Redesigning a nanobody against poly(A) polymerase

Target, poly(A) polymerase from Lachnospiraceae (possibly one domain of it): MKINKITNAQEFFKVVDDCKGRVELLTGEGDRLNLKSKLCQFMSMTQIFSRADELHLEIVASEEEDLQKICKYLMKYEDM

Starting nanobody, numbered sequentially along the chain: QVQLQESGGGLVQAGGSLRLSCTTSGFTSSIRLMSWFRQAPGEEREFVGAIHWSLGSTYYADSVKGRFTISRDNAKNTFYLQMNSLKTEDTAVYYCAAVFNPVDLDPTKDDYDYWGQGTQVTVSS

The predicted pose of the binder on its target:
């Protein structure tokens, strides 16, 4: 699922934390990050999310219900 | 074979500044995360800070936040630790570390793929 912009990283991570399975962020340069990982918890993801279109960010989830939950959040609160 | 080499350590007075360098050789452009750790005599190795190579995001341990800055110079295959407002408790051997695939990595642990041999920093009062 391609994302254009995430303006509230804290609220987005609350949605990710409610997911049952693995949720990953992919970049156009080939980075792969587990959004539940310690690395993402320690990094300032706000700057990365504000550059979502530039970095060609995509969200992938192992569970279809998790992807639907993330999609509902983004459709309601973000411009995607 | 990837090799990391620290340099720039030395003796400095409290309140002073020092810049450490970590030069990489023999590696591919696949390194995704670079970090600094430090170890004082008789203590466990402590995470200092990290930089995600392509994203540019940085993260610092609370003990150094606001005083230390990590940066990189791709043309020289080098990344830096700028240490300002040094305190005697900053005295330690400083190590750089690198990993190719940090997908599930805890950046504060020592699960990095490659490590340097260390450079001594001594802060005198």
């Amino acid at each position: 699922m391609k994302i254009n912009k995430i303006t509230n990283a804290q609220e987005f991570f609350k949605v990710v934390d409610d997911c049952k399975g693995r949720v990953e962020l992919l970049t156009g340069e080939g980075d792969r990050l587990n959004l539940k990982s310690k690395l993402c918890q320690f990094m300032s993801m706000t700057q990365i999310f504000s550059r979502a279109d530039e970095l060609h960010l995509e969200i992938v989830a192992s569970e279809e219900e998790d992807l639907q939950k993330i999609c509902k959040y983004l459709m309601k609160y973000e411009d995607m | 074979q990837v090799q990391l080499q620290e340099s720039g350590g030395g003796l400095v007075q409290a309140g002073g500044s020092l810049r450490l360098s970590c030069t990489t050789s023999g590696f591919t452009s696949s390194i995704r995360l670079m970090s600094w750790f430090r170890q004082a005599p008789g203590e466990e190795r402590e995470f200092v800070g990290a930089i995600h190579w392509s994203l540019g995001s940085t993260y610092y341990a609370d003990s150094v936040k606001g005083r230390f800055t990590i940066s990189r110079d791709n043309a020289k295959n080098t990344f830096y630790l700028q240490m300002n407002s040094l305190k005697t408790e900053d005295t330690a051997v400083y190590y750089c570390a690198a990993v190719f695939n940090p997908v599930d990595l805890d950046p504060t642990k020592d699960d990095y793929d490659y490590w340097g041999q260390g450079t001594q920093v001594t802060v005198s009062s």

All structures and outcomes here were computed, and none was measured in the laboratory.

D104L/L105I left predicted affinity far below that of the starting design, the first parent. In the binder's CDR3 loop, D104 had formed a salt bridge with target R22 and a hydrogen bond with target N34, while L105 had bonded backbone to backbone with target L39. Leucine cannot replace aspartate's polar interactions, and isoleucine may have strained the backbone. The variant could not be placed reliably on the target, so both explanations remained guesses.

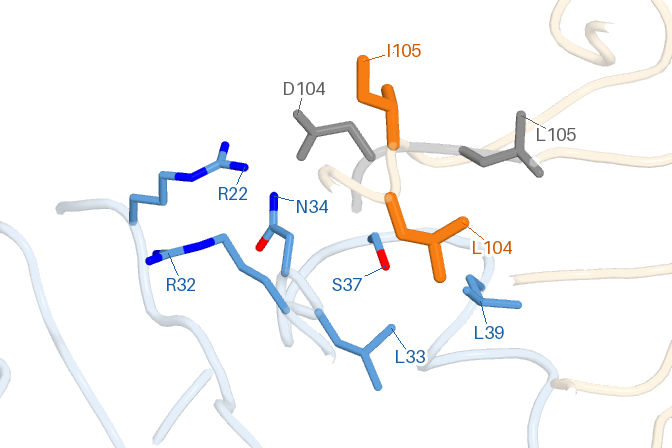
D104L/L105I laid onto the parent's pose, with old side chains gray, new ones orange and target residues, including R22, N34 and L39, blue. Dashes in these pictures mark polar contacts in a single prediction; some don't hold up in repeat predictions, and the text doesn't count them.

When L55I/D106V was introduced, modelled binding became much looser. Binder L55, in CDR2, had nestled against target I48 and L55, and binder D106, in CDR3, had rested against target K38. No dependable complex emerged. Both new side chains branch close to the backbone and may have fitted these helical surfaces poorly.

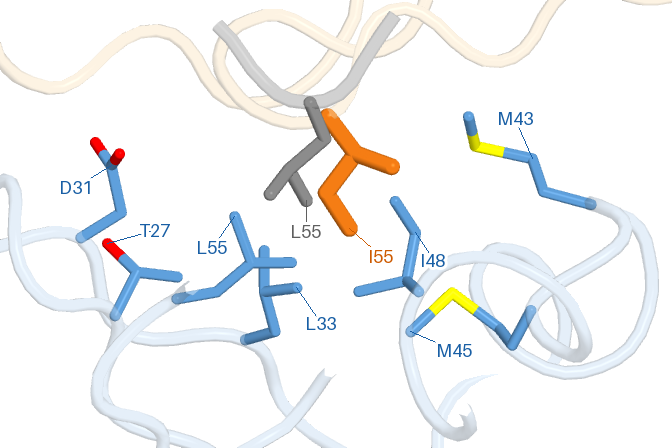
L55I near target M43, I48 and L55.

I'd call G56R/V103Y/L105Y a predicted winner for binding, and it became the parent. Binder Y103 kept valine's contacts with target R32 and L33 and its backbone bond to target N34, while reaching further to hydrogen-bond with target E24. In CDR2, R56 formed a salt bridge with target E54 where glycine had made no lasting contact, though it also approached the like-charged target R51. Binder Y105 simply kept the backbone bond. Elsewhere, binder S57 gained contacts with target S44 and I48, and binder D104 lost its salt bridge. No single swap could be credited.

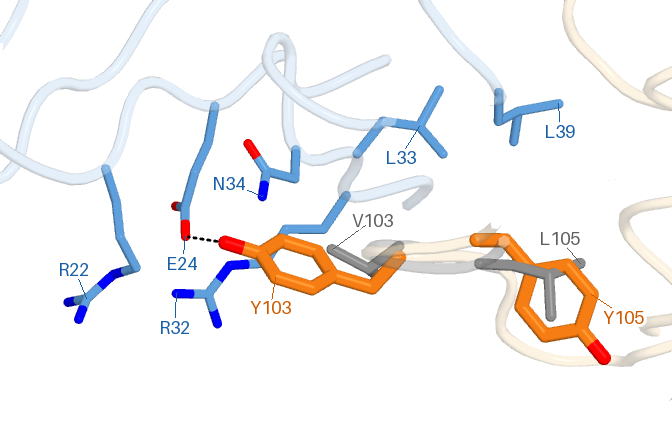
V103Y/L105Y with target E24, R32, L33, N34 and L39.

With S57T/Y105F, predicted affinity stayed about level, and the parent was kept. Binder T57 still touched target I48 but lacked serine's contact with target M43 and hydrogen bond to the backbone of target S44. Binder F105 preserved the backbone bond to target L39, which needs no tyrosine hydroxyl.

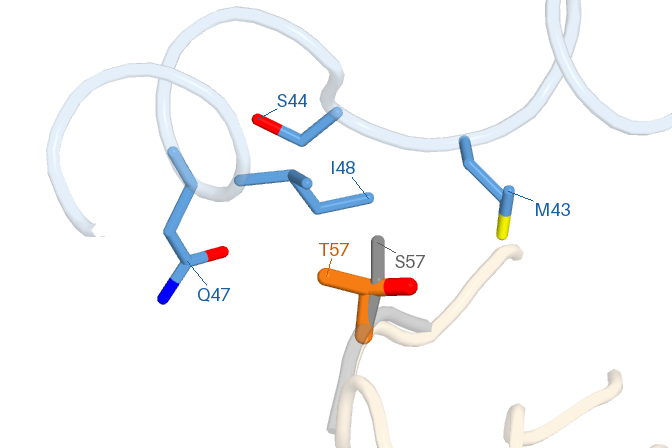
S57T with target M43, S44 and I48.

Introducing S54R/N101S/Y103V loosened predicted binding. Binder S54 had hydrogen-bonded to target D31, whereas arginine formed salt bridges with target E29 and D31 and a hydrogen bond with target T27. Binder V103 gave up target E24, binder D104 regained its salt bridge, and binder position 101 had no lasting contact in either form. The added charge pairs apparently did not offset the variant's other changes.

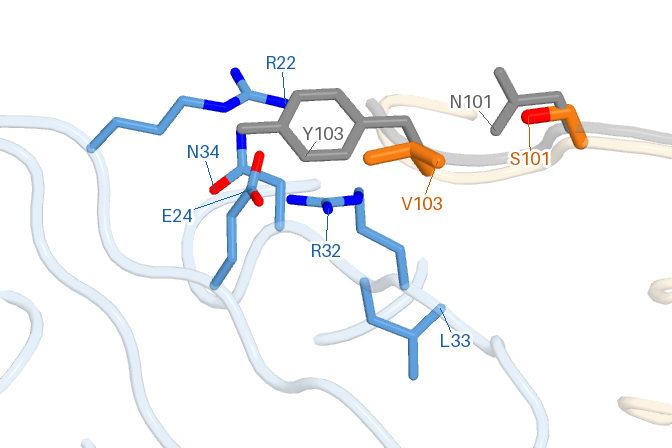
Y103V/N101S with target R22, E24, R32 and N34.

I'd rate L55W/S57N a loser for predicted binding. In the parent, binder L55 had lain against target I48 and L55 with a backbone hydrogen bond to target R51, while binder S57 had fitted beside target M43, S44 and I48. Both replacements were larger and may have crowded this patch, although the variant's position was too uncertain to tell.

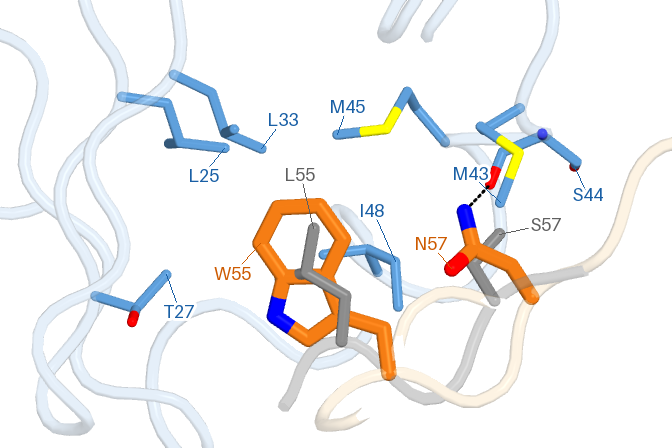
L55W/S57N with target L33, M43, S44 and I48.

For S54R/Y103T/K109R, computed affinity fell below the parent's. The swaps removed the serine that had bonded to target D31 and the tyrosine that had reached target E24, while binder K109 had had no regular partner on the target. Without a trustworthy complex, the cause was unclear.

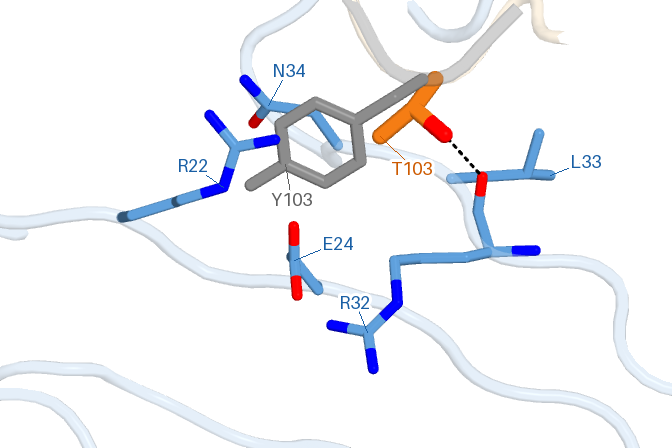
Y103T with target E24, R32, L33 and N34.

When just S54R/Y103T went in, predicted binding held steady, and the parent stayed. Binder R54 paired with target E29 and touched target D31. Binder T103 lost target E24 but hydrogen-bonded to the backbone of target R32, and binder D104 recovered its salt bridge. These exchanges may have balanced out. The previous variant differed only by K109R, implicating that swap for reasons the contacts did not reveal.

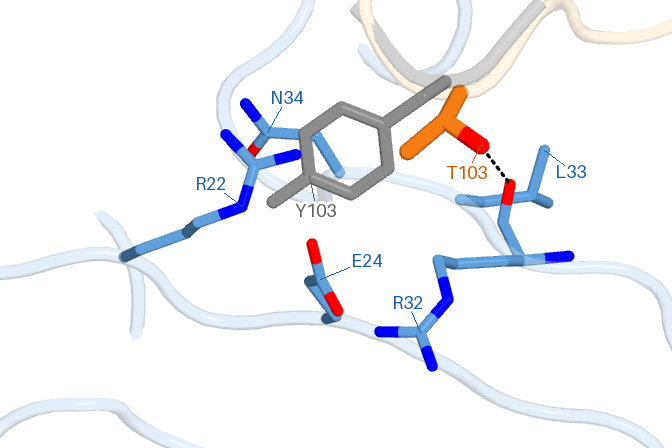
Y103T beside target R22, E24, R32 and N34.

I'd call L55Y/Y103K/D106E a heavy loser for modelled binding. It put a bulky aromatic where leucine had met target I48, a positive charge where tyrosine had lain along target R32, and a longer acid beside target K38. Crowding or repulsion was plausible, but the new contacts could not be established.

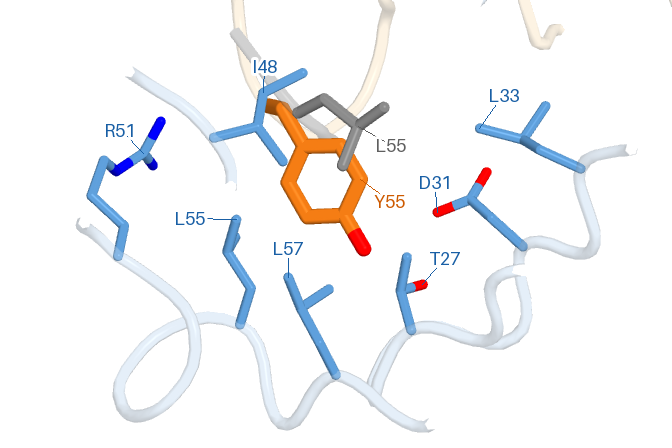
L55Y laid onto the parent's pose, with target I48, R51 and L55.

W53V/S54V raised predicted affinity, and this variant became the parent. In CDR2, V54 traded serine's hydrogen bond to target D31 for close contact with target E29 and D31, whose side chains offer some carbon surface despite their charge. Neither tryptophan nor valine at binder position 53 touched the target consistently, so any contribution there was probably indirect.

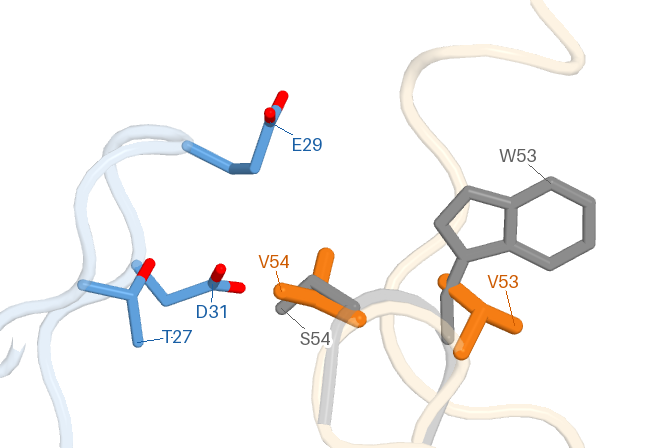
W53V/S54V with target T27, E29 and D31.

Once L33M/P107Y was introduced, expected binding was far looser. In CDR1, M33 touched target L39 as leucine had. Binder P107 had sat against target K38, L39 and F42. Tyrosine kept the latter two and hydrogen-bonded to the backbone of target L39, but lost target K38, and neighbouring binder T108 came away from target F42. Proline's compact, rigid ring may have held CDR3 snugly against this helix.

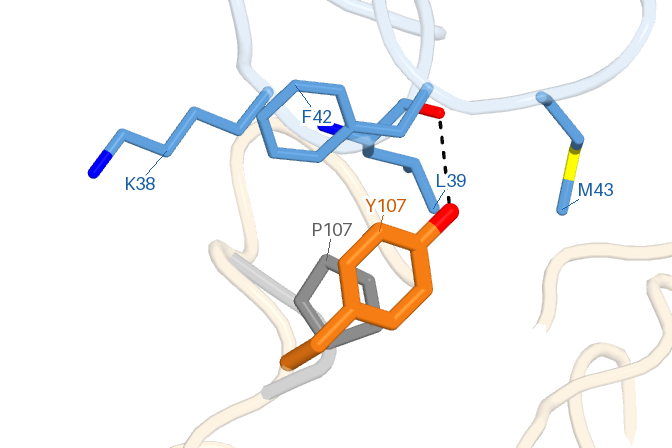
P107Y with target K38, L39, F42 and M43.

I'd judge R56E/Y59H/Y103W a predicted loser by a wide margin. Binder E56 exchanged a salt bridge with target E54 for one with target R51, relieving the like-charge encounter. Binder H59 kept tyrosine's contact with target F42 and added a bond to its backbone. Binder W103 retained the old contacts and reached target R22, while binder L55 picked up target L33. These seemingly favorable contacts did not explain the result.

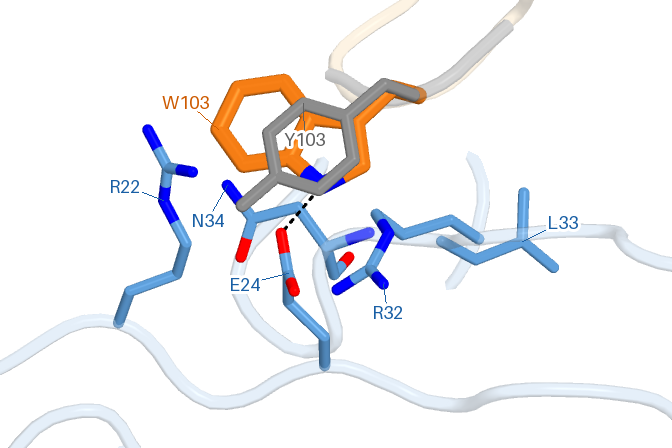
Y103W with target R22, E24, R32 and N34.

With Y59E/Y103D, computed affinity dropped far below the parent's. The binder's tyrosines had covered target F42 and the strand surface around target E24, respectively. Small acids would supply less surface, and binder D103 might repel target E24, but no reliable arrangement was available to confirm this.

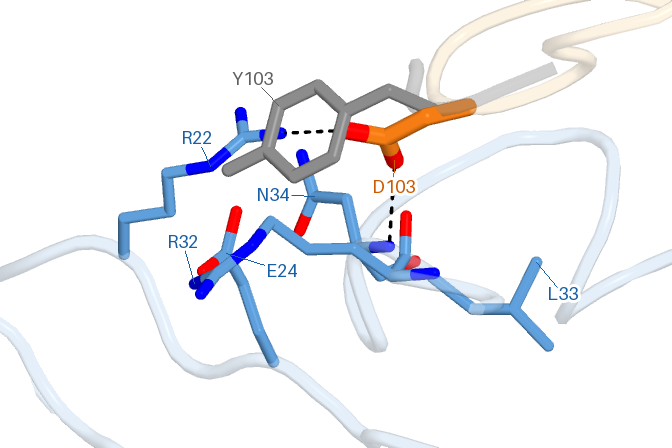
Y103D with target E24, R32, L33 and N34.

Introducing L33I/V54L/P107K made predicted binding much looser. Binder L33 had touched target L39, binder V54 had met target E29 and D31, and binder P107 had hugged the helix carrying target K38. The variant's placement was unresolved. Lysine may have repelled target K38, and proline's loss again accompanied a large decline, though binder L33 had changed both times too.

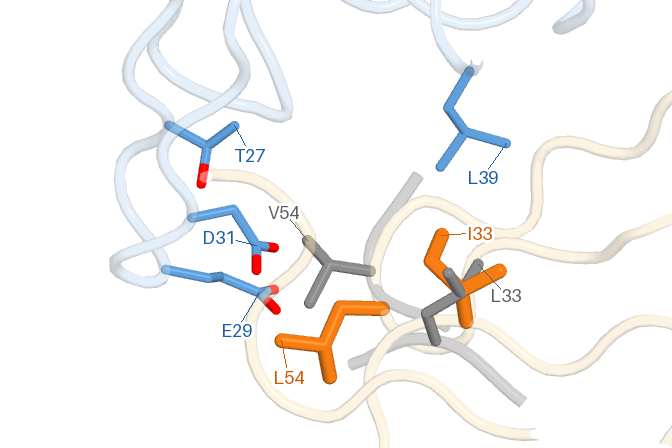
V54L/L33I with target T27, E29, D31 and L39.

I'd call F100T/Y105L neutral for predicted binding, and it was not carried forward. Binder position 100 had no persistent target contact before or after. Binder L105 kept the bond to target L39, consistent with the backbone doing the work there.

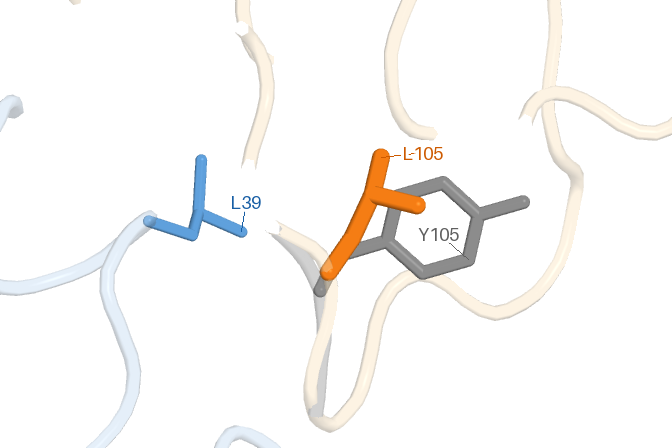
Y105L with target L39.

V54S/Y105F retained about the same predicted affinity, leaving the parent in place. Binder S54 regained its hydrogen bond to target D31 and still touched target E29, binder F105 kept its backbone bond, and binder S57 lost its bond to target S44. Since restoring serine seemed to cost little, W53V may have mattered in the earlier gain.

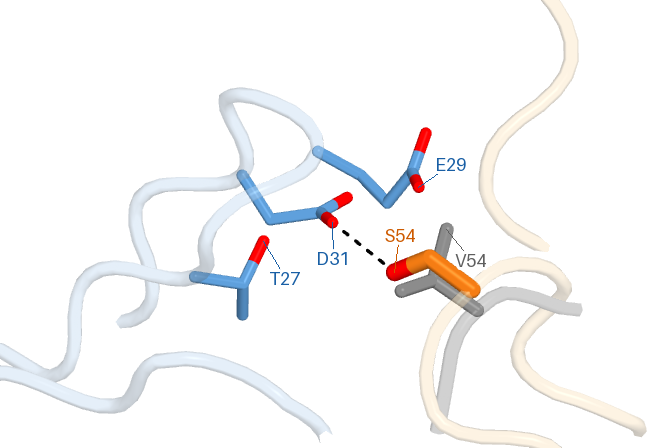
V54S with target T27, E29 and D31.

When T58P/F100T was introduced, modelled binding tightened, and both swaps were kept. Neither position had lasting target contact before or after. Binder R32 actually lost its bond to the backbone of target E29 and its close packing with target D31, and binder R56 lost its salt bridge, so the contacts did not account for the gain. Because F100T had appeared in a neutral variant, stiffening of CDR2 by proline was a reasonable guess, but T58P was never tried alone.

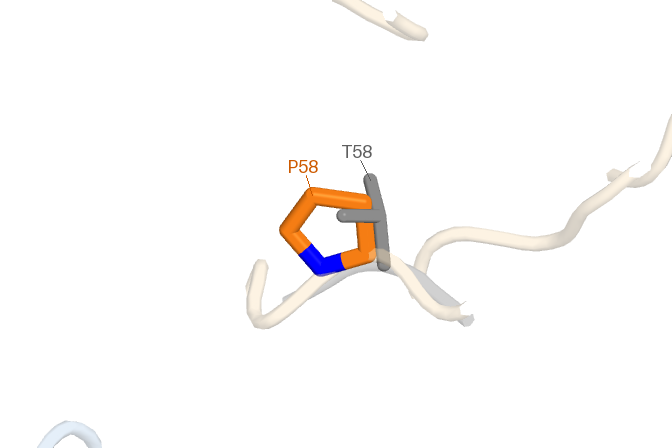
T58P, with no target residue near enough to be drawn.

The best design overall carried W53V/S54V/G56R/T58P/F100T/V103Y/L105Y. It was predicted to bind far better than the start, with moderate confidence in its interface.

Final nanobody: QVQLQESGGGLVQAGGSLRLSCTTSGFTSSIRLMSWFRQAPGEEREFVGAIHVVLRSPYYADSVKGRFTISRDNAKNTFYLQMNSLKTEDTAVYYCAAVTNPYDYDPTKDDYDYWGQGTQVTVSS

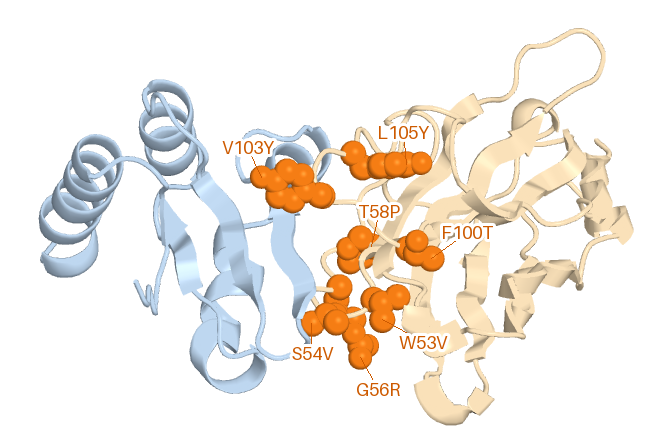
The final complex, with the target pale blue, the binder pale orange and side chains that differ from the start as orange spheres.

The predictions favored a binder whose CDR3 backbone bonded to target N34 and L39 through positions 103 and 105. Tyrosine at 103 also reached target E24, although threonine was tolerated alongside S54R, and position 105 accepted leucine, phenylalanine or tyrosine. Binder L33, Y59 and P107 supplied aliphatic, aromatic and rigid surfaces to the helix bearing target L39 and F42, while binder D104 and D106 met target N34 and K38. In CDR2, leucine at 55 and a small hydroxyl side chain at 57 suited the patch around target I48. Valine or serine served at binder position 54 beside target D31, which also formed a salt bridge with binder R32.

The predictions disfavored every variant that replaced binder L33, L55, Y59, D104, D106 or P107, or put a charge at 103, although those swaps always came with others. They favored preserving that core and exploring nearby binder positions without direct contacts, such as 53 and 58, over simply adding salt bridges or bulk.